Researcher: The binder covers a patch of short helices and connecting loops on a LuxR C-terminal-related transcriptional regulator from Actinomycetes.

The target sequence is: MVIDPRVARAALRHDPPAPAPPPSAEDPQLAVLTPAEREVAVLVAQGLTNREIAARMVLAKGTVKNDVSALLRKIGSGNHTALALALDRLLRAQP

The starting design, an 87-residue minibinder, is: SPSARERLRRERKRIVRRLARRLRRGVRAAIRSGRISPEIVERYRREFLALGRVAAEYLPEIADELYELYSDVIDEALDAVERLAAA

Backbone model:
Amino acid sequence: MVIDPRVARAALRHDPPAPAPPPSAEDPQLAVLTPAEREVAVLVAQGLTNREIAARMVLAKGTVKNDVSALLRKIGSGNHTALALALDRLLRAQP
Amino acid sequence: SPSARERLRRERKRIVRRLARRLRRGVRAAIRSGRISPEIVERYRREFLALGRVAAEYLPEIADELYELYSDVIDEALDAVERLAAA
């Protein structure tokens, strides 16, 4: 059986590998994010640099850049600052 | 008029860029004097992010430029904090 390392890491933290989806009030833009993208999104919304995010998540900086690029595409933001603002708004609007 | 609107936009970009460079100078002065700390980094981060919000909303064509300046300055400051903590 091949297990995604991120799923295995979540299991070691005592939680099930896939957390229950948020209530139906979640913004559809957040719903399309993978769990890894969601973790990066929280840190981007806080204004952390890619270097800081990489250090916090124990990821290569190139991996963080790819995740941020995916967020730009999925959220529809034209630049990193607009992305951070959109994510901050979306995350604060969660119940 | 379109010409007046263009002049106003150029002036706003100039002002925002000048403010960003002033923040960078402040961070670098704190680094040179050994007064940089995690608390000071976070104060400058808040100022940079406030300026970046203006750019993202009103002047998106300079938003990438401001983000790169922000990212470089914060990373530079964090490196300096780490060096002082190791000393």

How do they meet?

Modeller: Everything I describe, structures and outcomes alike, is computed rather than measured, and real binding may differ. Binder helices 2 and 3 lie across two stretches of the target, Gly47 to Glu52 and Asn79 to Leu85. The binder's Asp79 and Glu82 form salt bridges with target Arg51, and its Arg45 pairs with target Glu52.

Researcher: What does Arg53→Ala + Glu57→Leu do in binder helix 2?

Modeller: Arg53 rests on target Leu85, while Glu57 has no consistent partner. The design ranks higher, and both substitutions are carried forward. Ala53 still meets Leu85, and Leu57 makes no lasting contact. A nonpolar neighbor may suit Leu85 better, but neither substitution can be credited alone.

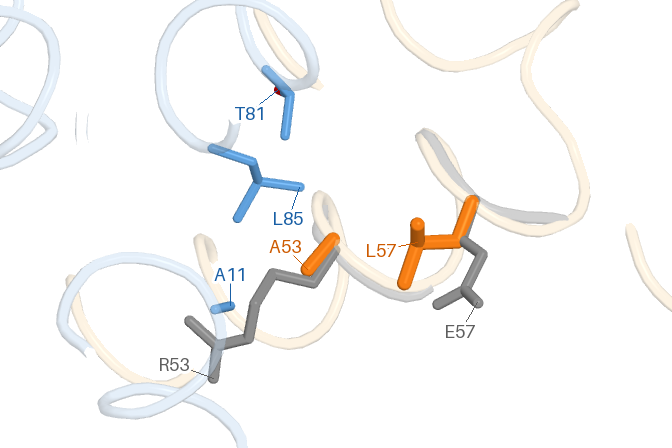
Arg53→Ala + Glu57→Leu, with old side chains gray, new ones orange, and target Ala11, Thr81 and Leu85 blue. The close-ups each come from a single predicted structure, whose polar contacts are dashed; only those that persist from model to model count as bonds in the text.

Researcher: And Ala63→Pro, in helix 3?

Modeller: Ala63 sits against target Asn79. Proline is predicted to destabilize the complex greatly. That contact disappears and the binder shifts, making new contacts elsewhere but pulling its Ala56 off target Thr81. Proline's ring may distort the helix or fit poorly here.

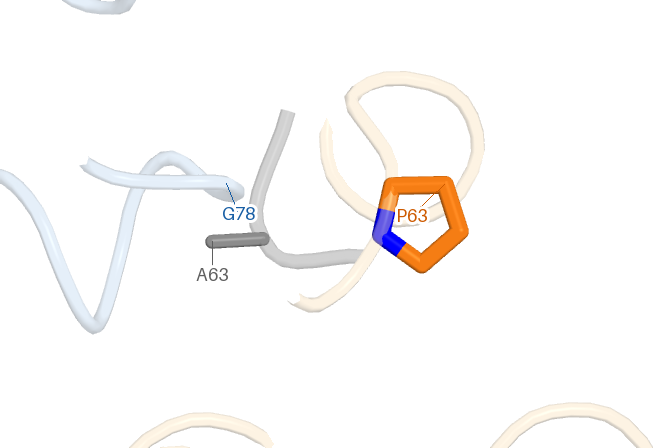
Ala63→Pro, shown with target Gly78.

Researcher: What about Tyr70→Leu, further along that helix?

Modeller: Tyr70 hydrogen-bonds to the backbone of target Gly47 and leans on target Thr49. The modelled interaction gets much weaker. Leucine keeps neither contact, and binder Ala56 and Ala63 lose contacts too. The site probably needs tyrosine's reach and hydroxyl group.

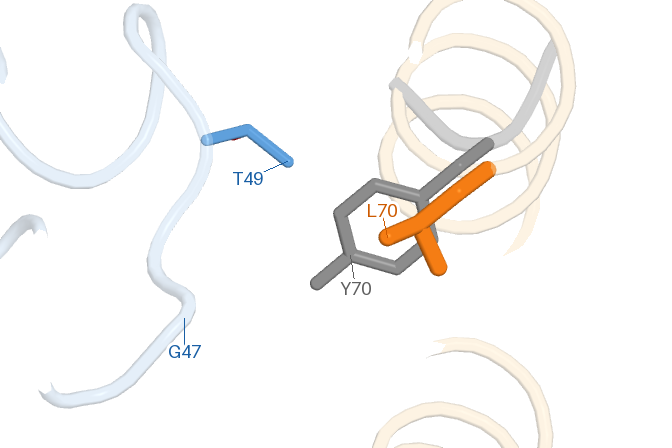
Tyr70→Leu beside target Gly47 and Thr49.

Researcher: How does Arg46→Leu + Asp75→Gly fare?

Modeller: Arg46, in helix 2, has no regular partner; Asp75, in helix 3, hydrogen-bonds to target Thr49 and lies against it and Arg51. The pair is a predicted loss. Leu46 reaches target Pro5, but Gly75 offers only a backbone hydrogen bond to Arg51. Losing aspartate's contacts is a plausible cause, and glycine also tends to loosen helices.

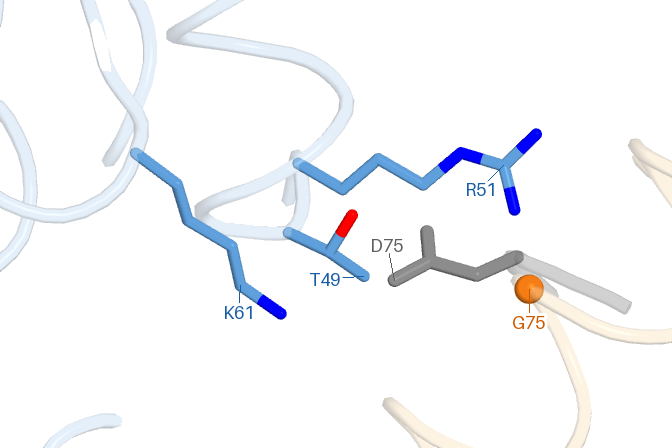
Asp75→Gly with target Thr49, Arg51 and Lys61.

Researcher: What happens with Leu49→Gln in helix 2?

Modeller: Leu49 lies against target Gly47. This design ranks lower. Gln49 hydrogen-bonds to the backbone of target Gln46, and binder Asp64 meets target Asn79, while binder Ala56 leaves target Ala82. The new bond may not repay the cost of taking a polar group out of water.

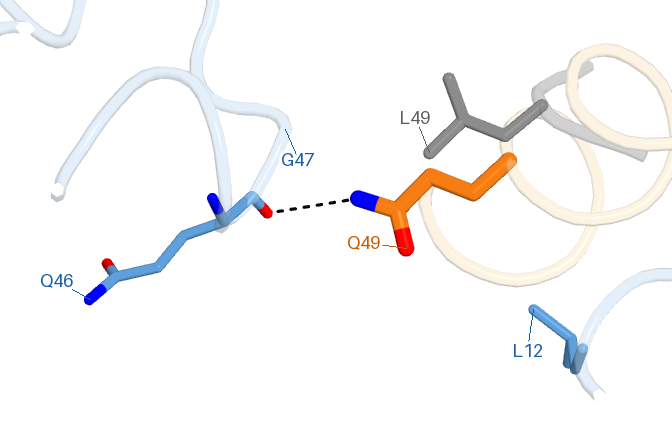
Leu49→Gln with target Leu12, Gln46 and Gly47.

Researcher: And Ser71→Gln in helix 3?

Modeller: Ser71 only grazes target Thr49. Glutamine is predicted to stabilize the complex and joins the best design so far. It settles against Thr49 and hydrogen-bonds to the backbone of target Asn50. Binder Ala56 loses target Ala82, but binder Asp64 now contacts target Asn79 and hydrogen-bonds to the backbone and side chain of His80. The longer side chain seems to span a gap, helping seat the helix on both stretches.

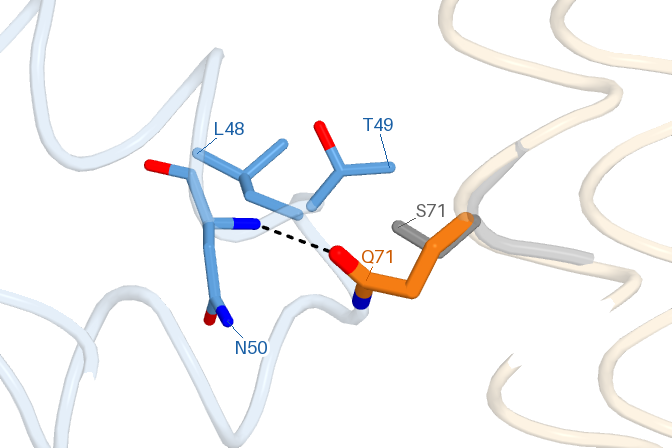
Ser71→Gln beside target Leu48, Thr49 and Asn50.

Researcher: From there, what about Ala56→Ile + Asp64→Asn?

Modeller: Ala56, in helix 2, touches target Thr81, and Asp64 holds target Asn79 and His80. The result is a large predicted loss. The binder moves, leaving Ile56 brushing target Leu87 and Asn64 without a stable contact. Added bulk, lost charge or both could be responsible.

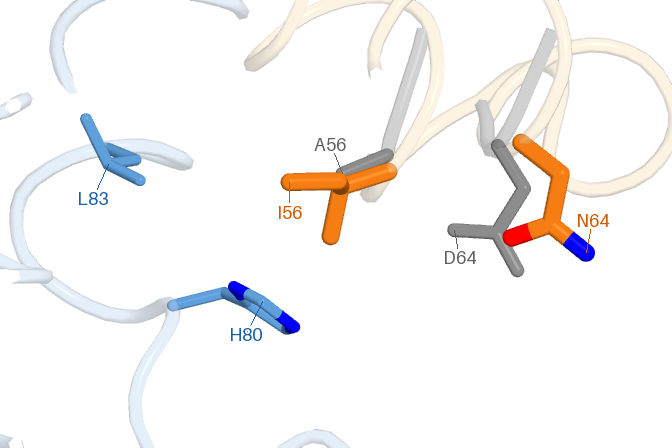
Ala56→Ile + Asp64→Asn with target His80 and Leu83.

Researcher: How about Ala63→Gln?

Modeller: This replaces the methyl group against target Asn79, and is computed to be strongly unfavorable. Gln63 keeps that contact and adds a hydrogen bond to target Thr81, yet binder Asp64 loses its hold on target Asn79 and His80. As with proline, a larger residue probably prevents a close fit.

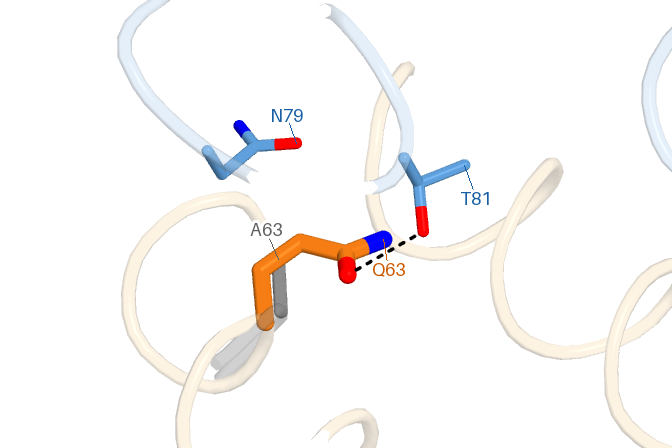
Ala63→Gln with target Asn79 and Thr81.

Researcher: What comes of Arg45→Tyr + Leu78→Trp?

Modeller: Both original residues meet target Glu52, Arg45 through a salt bridge from helix 2 and Leu78 through packing from helix 3. The design ranks far lower. The binder cannot be placed reliably, so its contacts are unknown. Removing a charge pair while adding bulky rings may spoil the fit.

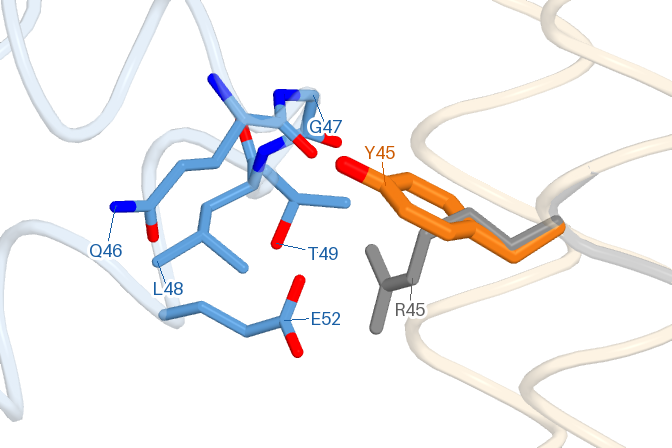
Arg45→Tyr with target Gln46 to Thr49 and Glu52.

Researcher: And Ala56→Ser?

Modeller: Ala56 rests on target Thr81. The ranking is essentially unchanged, so alanine stays. Serine preserves the contact and hydrogen-bonds to the backbone of target Ala82, perhaps gaining only as much as it gives up with water.

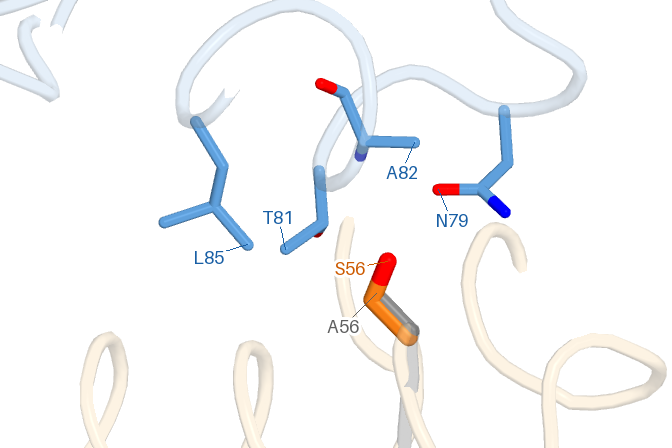
Ala56→Ser among target Asn79, Thr81, Ala82 and Leu85.

Researcher: What does Tyr67→Ser + Leu78→Lys do?

Modeller: In helix 3, Tyr67 lies against target His80 and Leu78 against target Glu52. The modelled interaction becomes far weaker, with no dependable arrangement of the two proteins. Serine probably cannot replace the ring's broad surface, though lysine may share the blame.

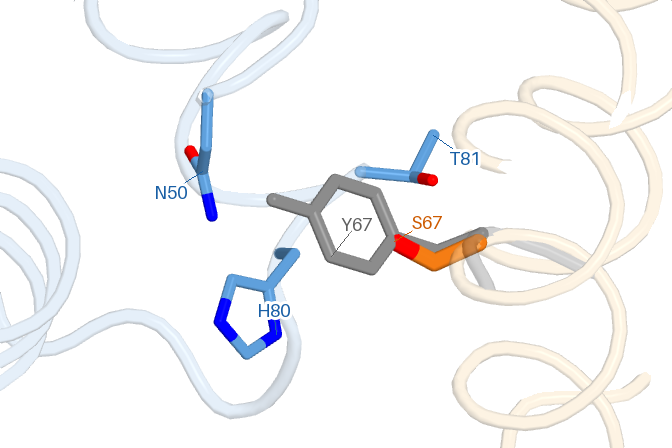
Tyr67→Ser with target Asn50, His80 and Thr81.

Researcher: How does Pro60→Met + Asp64→Phe compare?

Modeller: Pro60, in the loop before helix 3, skims target Asn79, while Asp64 engages both Asn79 and His80. This pair is predicted to destabilize the complex severely, and the binder's position becomes uncertain. Phenylalanine cannot make aspartate's hydrogen bonds, and removing proline may loosen the loop; either could matter.

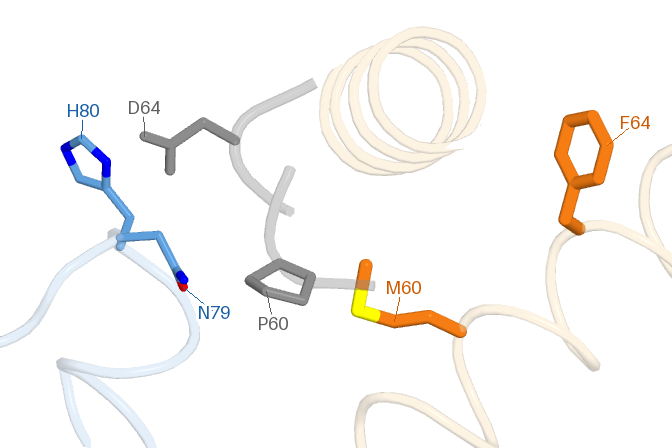
Pro60→Met + Asp64→Phe with target Asn79 and His80.

Researcher: What about Leu49→His + Leu78→Lys?

Modeller: These leucines touch target Gly47 and Glu52, respectively. Replacing them brings a large predicted loss. His49 finds no lasting partner. Lys78 forms a salt bridge with Glu52, but the bridge between binder Glu82 and target Arg51 disappears. Trading one charge pair for another may leave nothing to offset the lost packing.

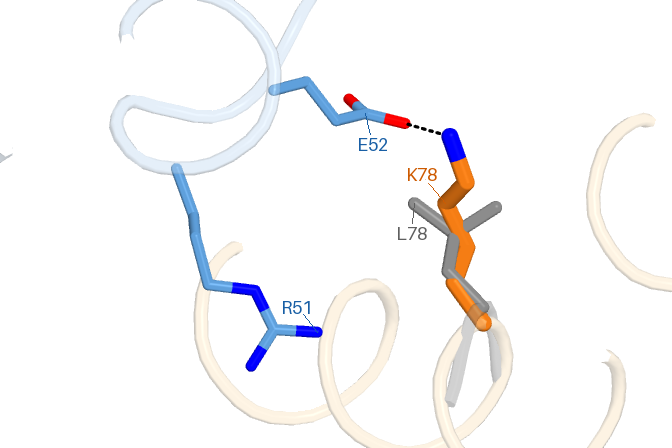
Leu78→Lys beside target Arg51 and Glu52.

Researcher: And Gln71→Ala + Ile74→Thr?

Modeller: Both helix 3 residues contact target Thr49, and Gln71 also bonds to the backbone of target Asn50. The design ranks much lower. Thr74 retains its contact, but Ala71 hardly reaches Thr49, and binder Asp64 lets go of target Asn79 and His80. That fits the idea that glutamine seats the helix, although threonine's effect cannot be separated.

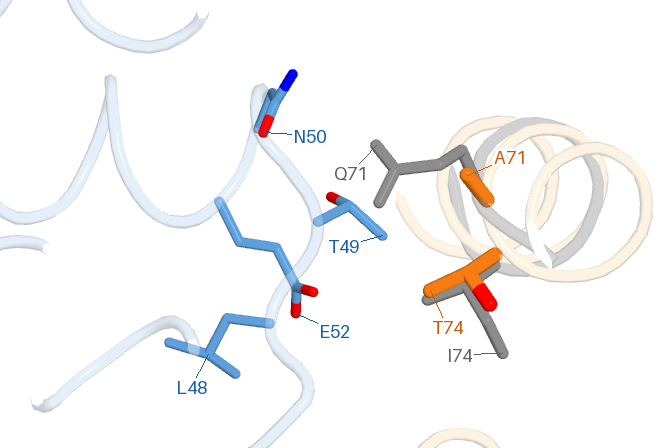
Gln71→Ala + Ile74→Thr with target Leu48, Thr49, Asn50 and Glu52.

Researcher: What happens with Ala63→Val + Tyr70→Asp?

Modeller: Ala63 meets target Asn79, and Tyr70 spans target Gly47 and Thr49. The combination is computed to be highly unfavorable, and no trustworthy placement emerges. Valine may crowd the first site while aspartate falls short of the second, consistent with the single substitutions at these positions.

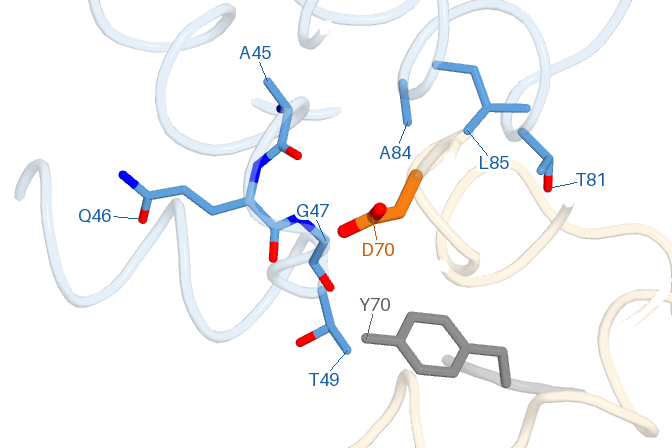
Tyr70→Asp with target residues including Gly47, Thr49 and Thr81.

Researcher: How about Leu49→Phe + Pro60→Arg?

Modeller: Leu49 contacts target Gly47, and Pro60 lightly touches target Asn79. The modelled interaction gets weaker. Phe49 lies instead against target Thr81, Ala84 and Leu85, and Arg60 has no consistent partner. Binder Ala56 regains target Ala82, but binder Asp64 loses target Asn79 and its bond to the His80 backbone. The ring or the altered loop may nudge helix 3 out of position.

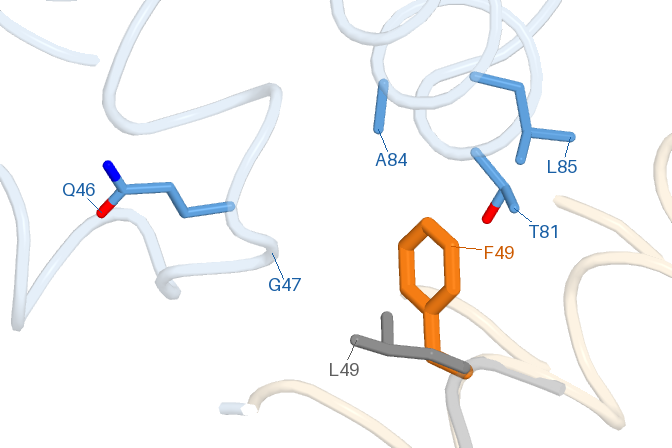
Leu49→Phe with target Gln46, Gly47, Thr81, Ala84 and Leu85.

Researcher: What does Gly52→Met + Leu84→Arg do?

Modeller: Gly52, in helix 2, just brushes target Thr81; Leu84, in helix 3, has no regular target contact. This is a predicted gain, and both enter the best design so far. Met52 still only grazes Thr81 and Arg84 finds no partner, so the contacts do not explain the result. Methionine favors helices more than glycine does, which might contribute.

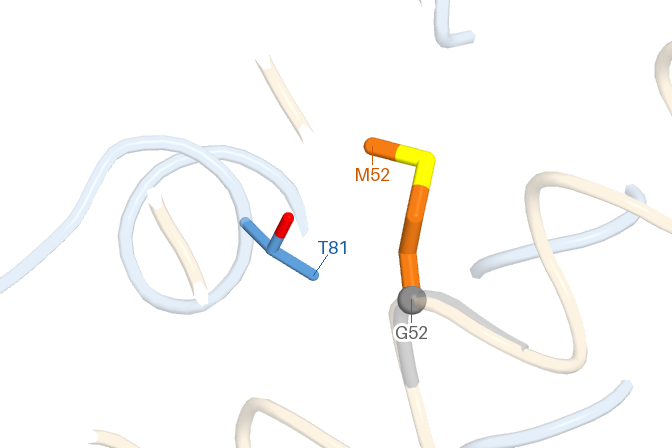
Gly52→Met near target Thr81.

Researcher: And Glu42→Asp in helix 2?

Modeller: Glu42 hydrogen-bonds to target His14. The design ranks about the same, and glutamate is retained. The shorter aspartate loses that bond, suggesting it contributes little.

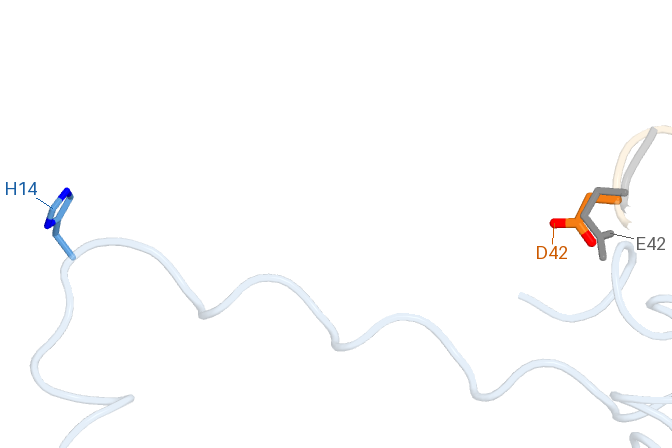
Glu42→Asp with target His14.

Researcher: Which design is best overall?

Modeller: The one carrying Gly52→Met + Arg53→Ala + Glu57→Leu + Ser71→Gln + Leu84→Arg. It ranks far higher than the start, and its interface is predicted with confidence.

Its sequence is: SPSARERLRRERKRIVRRLARRLRRGVRAAIRSGRISPEIVERYRREFLALMAVAALYLPEIADELYELYQDVIDEALDAVERRAAA

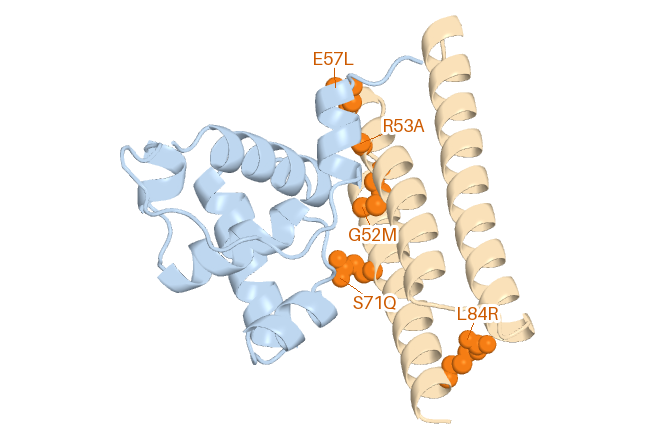
The final complex, with the target pale blue, the binder pale orange and side chains changed from the start as orange spheres.

Researcher: What does this target want from a binder?

Modeller: The predictions favor a helix 3 that holds both target stretches together. Around target Gly47 to Asn50, that means Tyr70 and Gln71, long enough to hydrogen-bond to the backbone, with nonpolar Ile74 and hydrogen-bonding Asp75 at target Thr49. At target Asn79 and His80, it means small Ala63, Asp64 as a hydrogen-bond acceptor and aromatic Tyr67.

The favored design also keeps leucines at binder positions 49 and 78, a small residue at 56, positive Arg45 opposite target Glu52, and acidic Asp79 and Glu82 opposite target Arg51. Evidence is most direct at binder positions 49, 56, 63, 70 and 71; the rest comes from paired substitutions or contacts alone.

The predictions argue against enlarging binder Ala63, shortening Tyr70 or Gln71, or making Leu49 polar. They also discourage adding a hydrogen bond or salt bridge at the expense of existing contacts, especially those of binder Asp64.